The target is a plasmid pRiA4b Orf3-like domain-containing protein from Flavobacteriales, possibly just one domain of it.

Target sequence: MTNKIILRAILNCKDNVFRDISIAESENLEELHAQICRAYNLEIGQMASFYQTNKEWVQLDEIPLMSMDQTRSKSMNDYSCLEMLNKHGDRLIFIYDFLEMWTFMIEFIKHAKESTSKSRVVLKYGERPLEAPDPEFEGEGGDFFEKSEEEKNYDFDKDEFNNDLA

The starting design, a 90-residue helical minibinder: SKFERFVRAVRAEGDPDYVLAGELVYELMRESPELARLMRRLAEAIRDAGERGLKVFKYGLLLALVVESVDEFEAFVRDVERRARERAAR

Backbone model:
């Protein structure tokens, strides 16, 4: 059994669009970046960064894809998913392609155990638009998510319901 | 180091110090005239792109510092030039 975390990557757009990703808690943020790209059919290799954030989704310290000297500055490779996203309320911002600015709000959902170590999309909601939303769009997703989109989906999933009881 | 000062200038809380970043880019580019020309092309491609341009420029500078060849960096700059023109035409 592999210790996993379930993370939600919410696309910052007017519609409700998200993917839940199961990833081994020991994987680094570069692997998470790749999994978000796969979940949204975005090509790997573009300019991308994670950002630390707060309850208001303010972009704080950048965690870039590249580092010149890993002994002196840190990049996505230097952070595990677990150390950044291990409890409810833990959040990151992910921006893919700095010209188009595909922006994702990343939230911790839960811990899990799975027989496979491979990352996978465990829930898909909504369709990605063809073009990135206007960067002036202020997403309602962060504060809009009362309890409910995430938990409603998992509450109706018999596997999740059974795990909750166990 | 020059790189540490550049990273600090760009990542500073609040407004980045672009004068210091410019000085660091100048010093680095004296060592490679080819990279300097490509950085100028990059800057010209994104000069009207506001915040997006700032992120692209920062990424490009980091890329220039780590690429194994000038050709790799030129491919990046050409891609940005094409895509910036396409965005301007929208």
């Amino acid at each position: 059994m592999t210790n996993k975390i379930i993370l939600r990557a919410i696309l910052n757009c007017k519609d409700n669009v998200f993917r839940d990703i199961s990833i081994a808690e020991s994987e680094n943020l570069e692997e998470l970046h790749a999994q978000i790209c796969r979940a949204y059919n975005l090509e790997i290799g573009q300019m991308a960064s994670f950002y630390q954030t707060n309850k208001e989704w303010v972009q704080l310290d950048e965690i870039p894809l590249m580092s010149m000297d890993q002994t002196r500055s840190k990049s996505m490779n230097d952070y595990s998913c677990l150390e950044m996203l291990n409890k409810h309320g833990d959040r990151l911002i992910f921006i893919y392609d700095f010209l188009e600015m595909w922006t994702f709000m990343i939230e911790f959902i839960k811990h899990a155990k799975e027989s496979t170590s491979k990352s996978r999309v465990v829930l898909k909601y909504g369709e990605r638009p063809l073009e990135a939303p206007d960067p002036e769009f202020e997403g309602e997703g962060g504060d809009f998510f009362e309890k409910s989109e995430e938990e409603k989906n998992y509450d109706f999933d018999k596997d999740e319901f059974n795990n909750d009881l166990a | 180091s020059k790189f540490e000062r550049f990273v600090r200038a760009v990542r500073a809380e609040g407004d980045p110090d672009y004068v210091l970043a410019g000085e660091l880019v100048y010093e680095l580019m004296r060592e490679s005239p080819e990279l300097a020309r490509l950085m100028r092309r990059l800057a010209e491609a994104i000069r009207d792109a506001g915040e997006r341009g700032l992120k692209v420029f920062k990424y490009g500078l980091l890329l220039a510092l780590v690429v194994e060849s000038v050709d790799e960096f030129e491919a990046f700059v050409r891609d940005v030039e094409r895509r910036a023109r396409e965005r301007a035409a929208r």

The site combines the target's hydrophobic M47, M66, M68, F98, L99 and M101 with its acidic E62, D97 and E100. All structures and binding effects here come from prediction, not from laboratory tests. Each candidate edits the binder and is compared with the parent sequence, the best design up to that point.

## Candidate 1

In helix 4, K55 hydrogen-bonds to target Y51 and lies against F98 and M101, while V56 rests on target M47, F98 and L99. Are K55→F and V56→Y worth keeping?

No, predicted binding declines sharply, and no reliable pose emerges. Tyrosine may be too large for valine's place, though the edits are not separated.

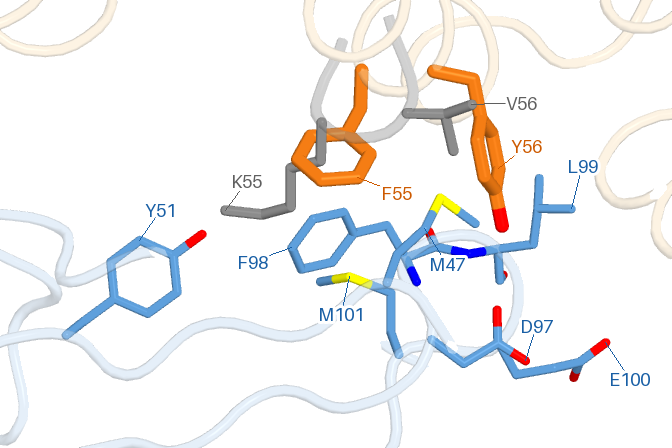
K55→F and V56→Y on the parent's pose near target Y51 and F98, with old side chains gray, new ones orange and target residues blue. Here and below, any dashes link polar atoms that lie close in one sampled model; the discussion ignores those that don't recur across predictions.

## Candidate 2

R83 in helix 5 hydrogen-bonds to target Q46, pairs with D97 and touches L99. How is binding affected by R83→W together with V56→Y, at the hydrophobic patch?

Very negatively, in the model, which cannot place the binder confidently. Crowding at 56 is again plausible, and tryptophan cannot replace a salt bridge.

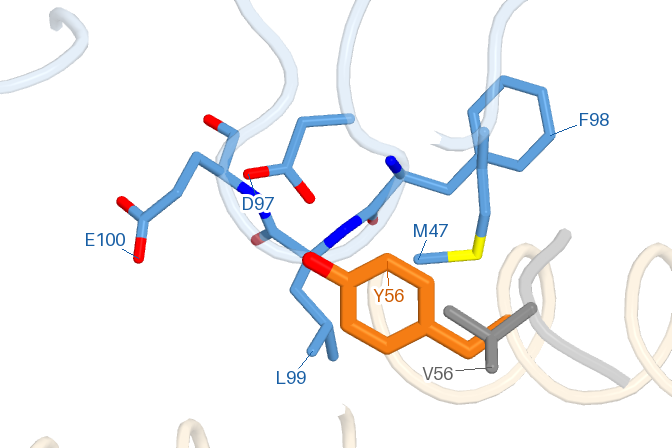
V56→Y on the parent's pose near target M47, F98 and L99.

## Candidate 3

R52 hydrogen-bonds to the backbone of target L99 and E100. K58 pairs with target E62, and R90 with target E100 and E131. Do R52→P, K58→P and R90→K hurt binding?

Yes, predicted binding suffers badly, and the pose is uncertain. Proline lacks a backbone hydrogen-bond donor, so two of them probably disrupt helix 4.

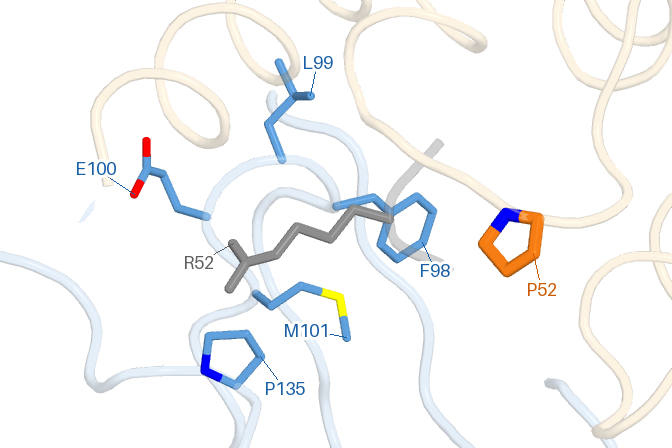
R52→P on the parent's pose near target L99, E100 and M101.

## Candidate 4

L65 contacts target M68, R83 pairs with target D97, and A84 grazes target L99. Suppose L65→V, R83→Y and A84→E make a better binder. Agree or disagree?

Disagree; it is predicted to bind far worse, with no dependable pose. Removing a positive charge and adding a negative one likely suits this acidic region poorly.

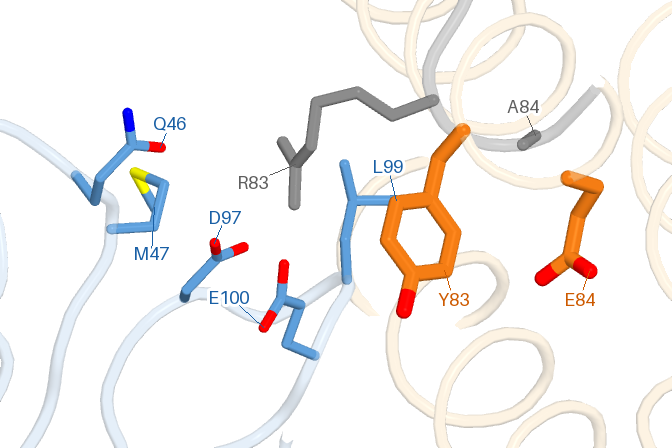
R83→Y and A84→E near target D97, L99 and E100.

## Candidate 5

R52 holds the target's backbone, Y59 covers target M47, M66 and F98, and D79 brushes target Q46. Would R52→K, Y59→H and D79→F be worth adopting?

No, computed binding falls steeply, and no convincing pose appears. Lysine offers fewer hydrogen bonds than arginine, and histidine less hydrophobic surface than tyrosine; either could matter.

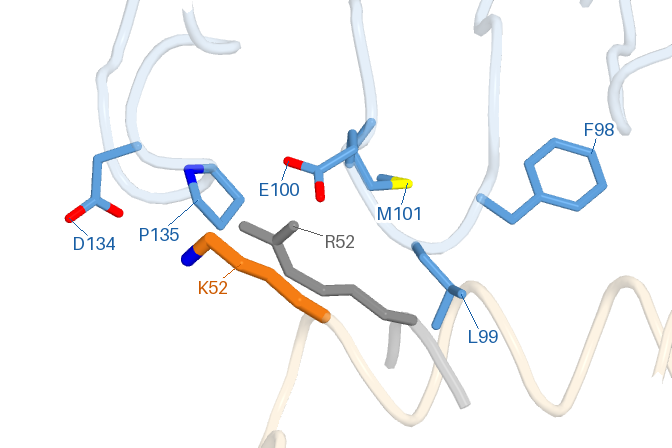
R52→K on the parent's pose near target L99 and E100.

## Candidate 6

Loop residue A49 and helix 4's L54 have no stable target contacts, and A84 only skims target L99. How do A49→L, L54→F and A84→V affect binding?

Positively, by prediction, and all three edits enter the parent sequence. In a shifted pose, V84 settles against target L99, L49 grazes it, and F54 finds no lasting partner. Extra hydrophobic cover for L99 may explain the gain.

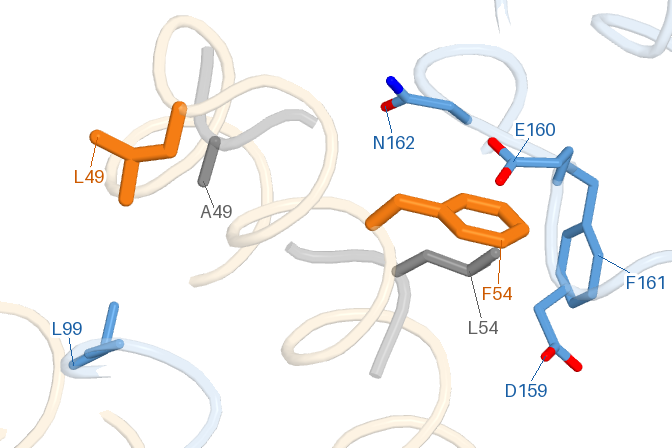
L54→F and A49→L near target L99 and F161, with the old binder overlaid on the new pose.

## Candidate 7

A43 in helix 3 has no regular target contact. R87 lies against target L99, hydrogen-bonds to its backbone and pairs with E100. Do A43→G and R87→E hurt binding?

Yes, modelled binding weakens. E87 merely brushes target L99, and binder R90 also loses its salt bridge to target E100. Charge repulsion is a likely cause, though glycine may also loosen the helix.

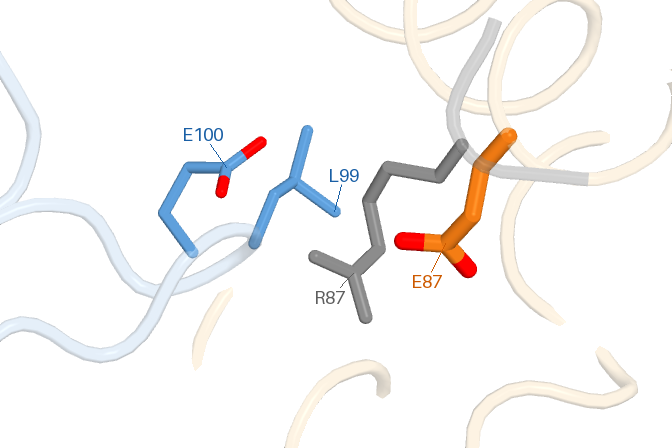
R87→E beside target L99 and E100.

## Candidate 8

Binder V66 lightly touches target M66 and M68, and F76 in helix 5 rests on target M47. Say V66→R with F76→L binds better than the parent sequence. Do you agree?

No, it is expected to bind much worse. R66 reaches target M66 and the S67 backbone, but L76 loses target M47 and V84 leaves target L99. The lost hydrophobic packing probably outweighs the new hydrogen bond.

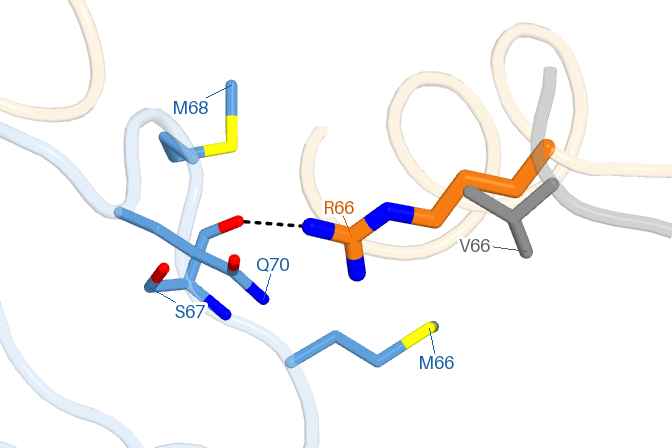
V66→R near target M66, S67 and M68.

## Candidate 9

E51 grazes target Q59, K55 now hydrogen-bonds to target Y51 and Q59, and V56 contacts target M47, F98 and L99. Should E51→K, K55→H and V56→A be kept?

No, predicted binding drops greatly. K51 reaches target P135, but H55 loses both hydrogen bonds and A56 retains only target F98. Binder Y59 and L62 also leave target M66, suggesting that helix 4 sits less snugly.

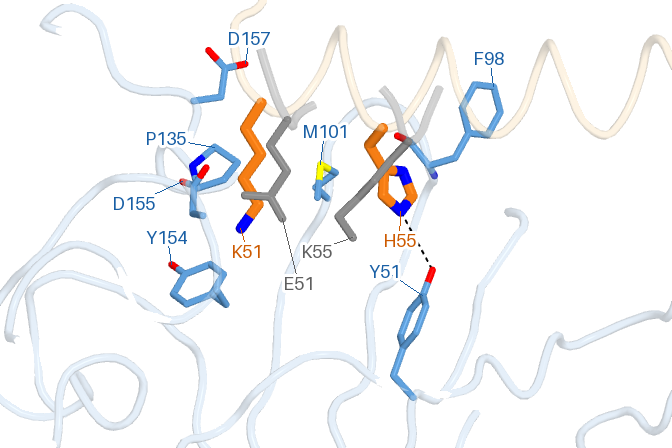
K55→H and E51→K near target Y51, F98 and P135.

## Candidate 10

A43 and F54 lack steady target partners, while K58 pairs with target E62. What do A43→V, F54→R and K58→Y do to binding?

Very little, in the prediction, so the parent sequence stays. V43 meets target F145, R54 skims target F144, and Y58 has no stable contact. The lost salt bridge seems dispensable, or is offset by the new packing.

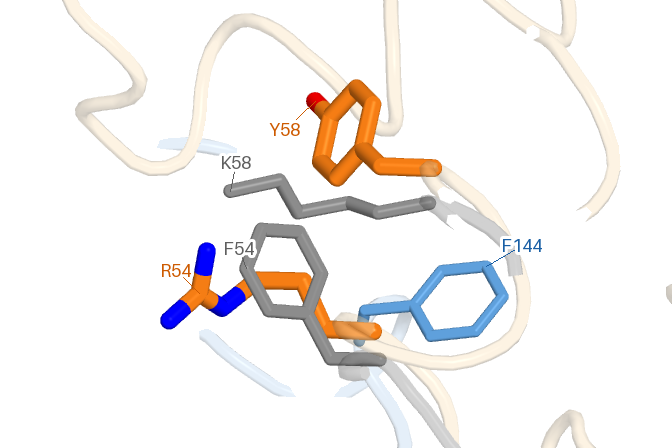
F54→R and K58→Y near target F144, with the old binder overlaid on the new pose.

## Candidate 11

F54 has no firm target contact, and K55 touches target Y51, Q59, F98 and M101. Do F54→L and K55→Y hurt binding?

No, computed binding is essentially unchanged, and neither edit is kept. L54 stays free, while Y55 packs against target Y51, F98 and M101 and hydrogen-bonds to Q59. A ring apparently fits here, which points further toward V56→Y as the trouble in candidate 1.

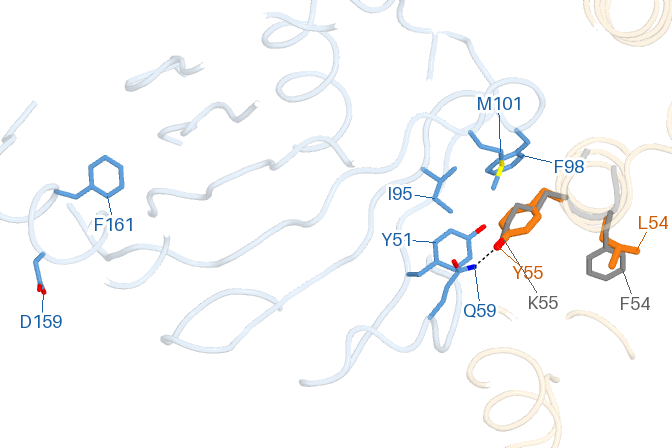
K55→Y and F54→L near target Y51, Q59, F98 and M101.

## Candidate 12

F57 in helix 4 makes no sustained target contact, and binder V66 brushes target M66 and M68. Suppose F57→R and V66→L improve on the parent sequence. Agree or disagree?

Disagree; predicted binding is far poorer, with no trustworthy pose. The contacts do not explain this, though F57 may support the binder's own fold.

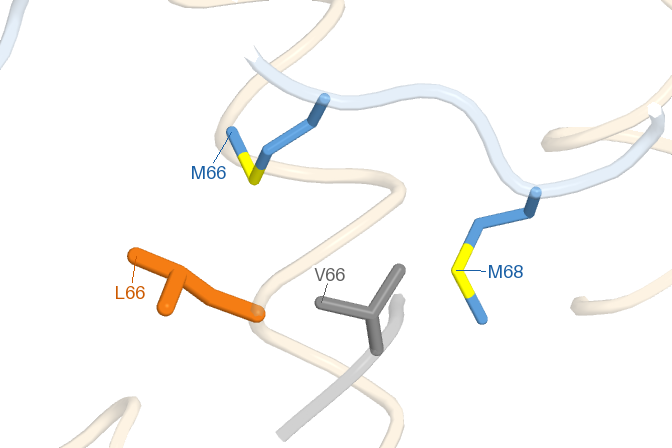
V66→L on the parent's pose near target M66 and M68.

## Candidate 13

Neither Y18 in helix 2 nor E34 in helix 3 consistently touches the target. Are Y18→N and E34→R worth adopting?

Yes, modelled binding improves, and both are carried forward. N18 grazes target E62, and R34 has no steady partner. The pose shifts, bringing binder L20 and A21 onto target M68 and D17 onto target S73, while K58 loses target E62 and L62 loses target M66. Helix 2's new packing may help, as may added positive charge facing an acidic target.

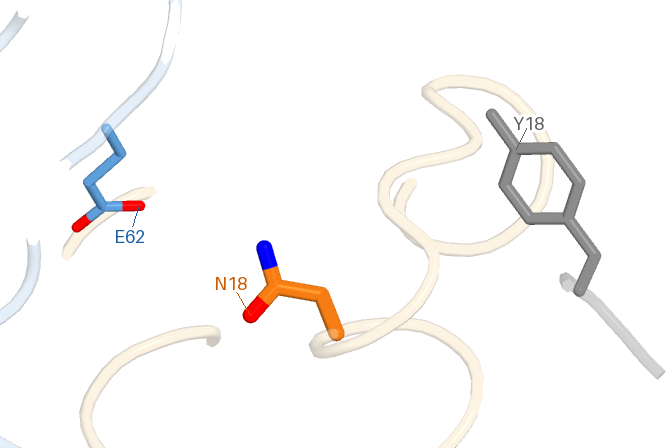
Y18→N near target E62, with the old binder overlaid on the new pose.

## Candidate 14

D17 touches target S73, and Y59 spans target M47, M66 and F98. How is binding affected by D17→E and Y59→K?

Very negatively, according to the model. E17 gains hydrogen bonds to target S73 and the M68 backbone, but K59 keeps only target M47, and binder K55 loses its hydrogen bonds. As with histidine earlier, a more polar replacement probably cannot match tyrosine's hydrophobic coverage.

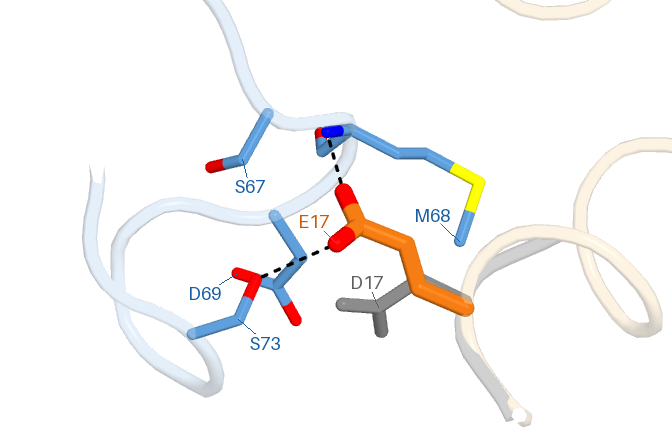
D17→E near target S67, M68 and S73, with the old binder overlaid on the new pose.

## Candidate 15

In helix 2, N18 just reaches target E62, and E27 has no stable target contact. Do N18→Y and E27→R hurt binding?

No, they are predicted to help, and both are kept. The restored Y18 now packs against target E62 and hydrogen-bonds to it, while R27 has no fixed partner. That contact, the added positive charge or both may be responsible, so asparagine was perhaps not what helped candidate 13.

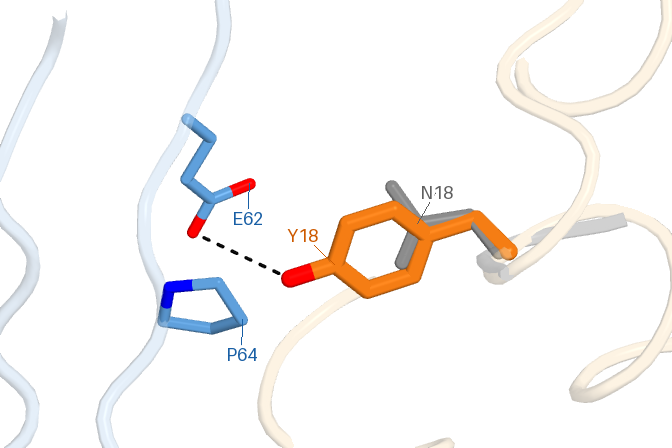
N18→Y near target E62 and P64, with the old binder overlaid on the new pose.

## What the predictions favor

Candidate 15 is the best design overall, carrying E27→R, E34→R, A49→L, L54→F and A84→V. It has a confidently modelled interface and is predicted to bind far better than the starting design.

Final sequence: SKFERFVRAVRAEGDPDYVLAGELVYRLMRESPRLARLMRRLAEAIRDLGERGFKVFKYGLLLALVVESVDEFEAFVRDVERRVRERAAR

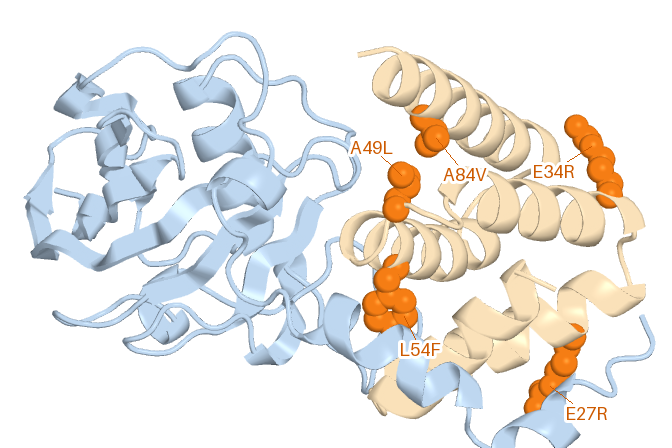
The final complex, with the target pale blue, the binder pale orange and side chains that differ from the start as orange spheres.

Because edits always came in groups, preferences at single positions are inferences. The predictions favor a hydrophobic center: compact V56 and aromatic Y59 and F76 over target M47, with V56 and Y59 also covering target F98. Binder L20, A21, L62, L63 and L65 extend this packing across target M66 and M68.

Around that center, they favor arginines at binder positions 52, 83, 87 and 90, which pair with target D134, D97 and E100; R52 and R87 also hydrogen-bond to the target's L99 backbone. Position 55 suits lysine or tyrosine, both able to pack and hydrogen-bond, and tyrosine at 18 engages target E62. Positions 54 and 58 appear more tolerant.

The predictions argue against prolines in helix 4, much larger or smaller side chains at 56, losing the aromatic residues at 57, 59 or 76, and placing acidic residues near target D97 and E100.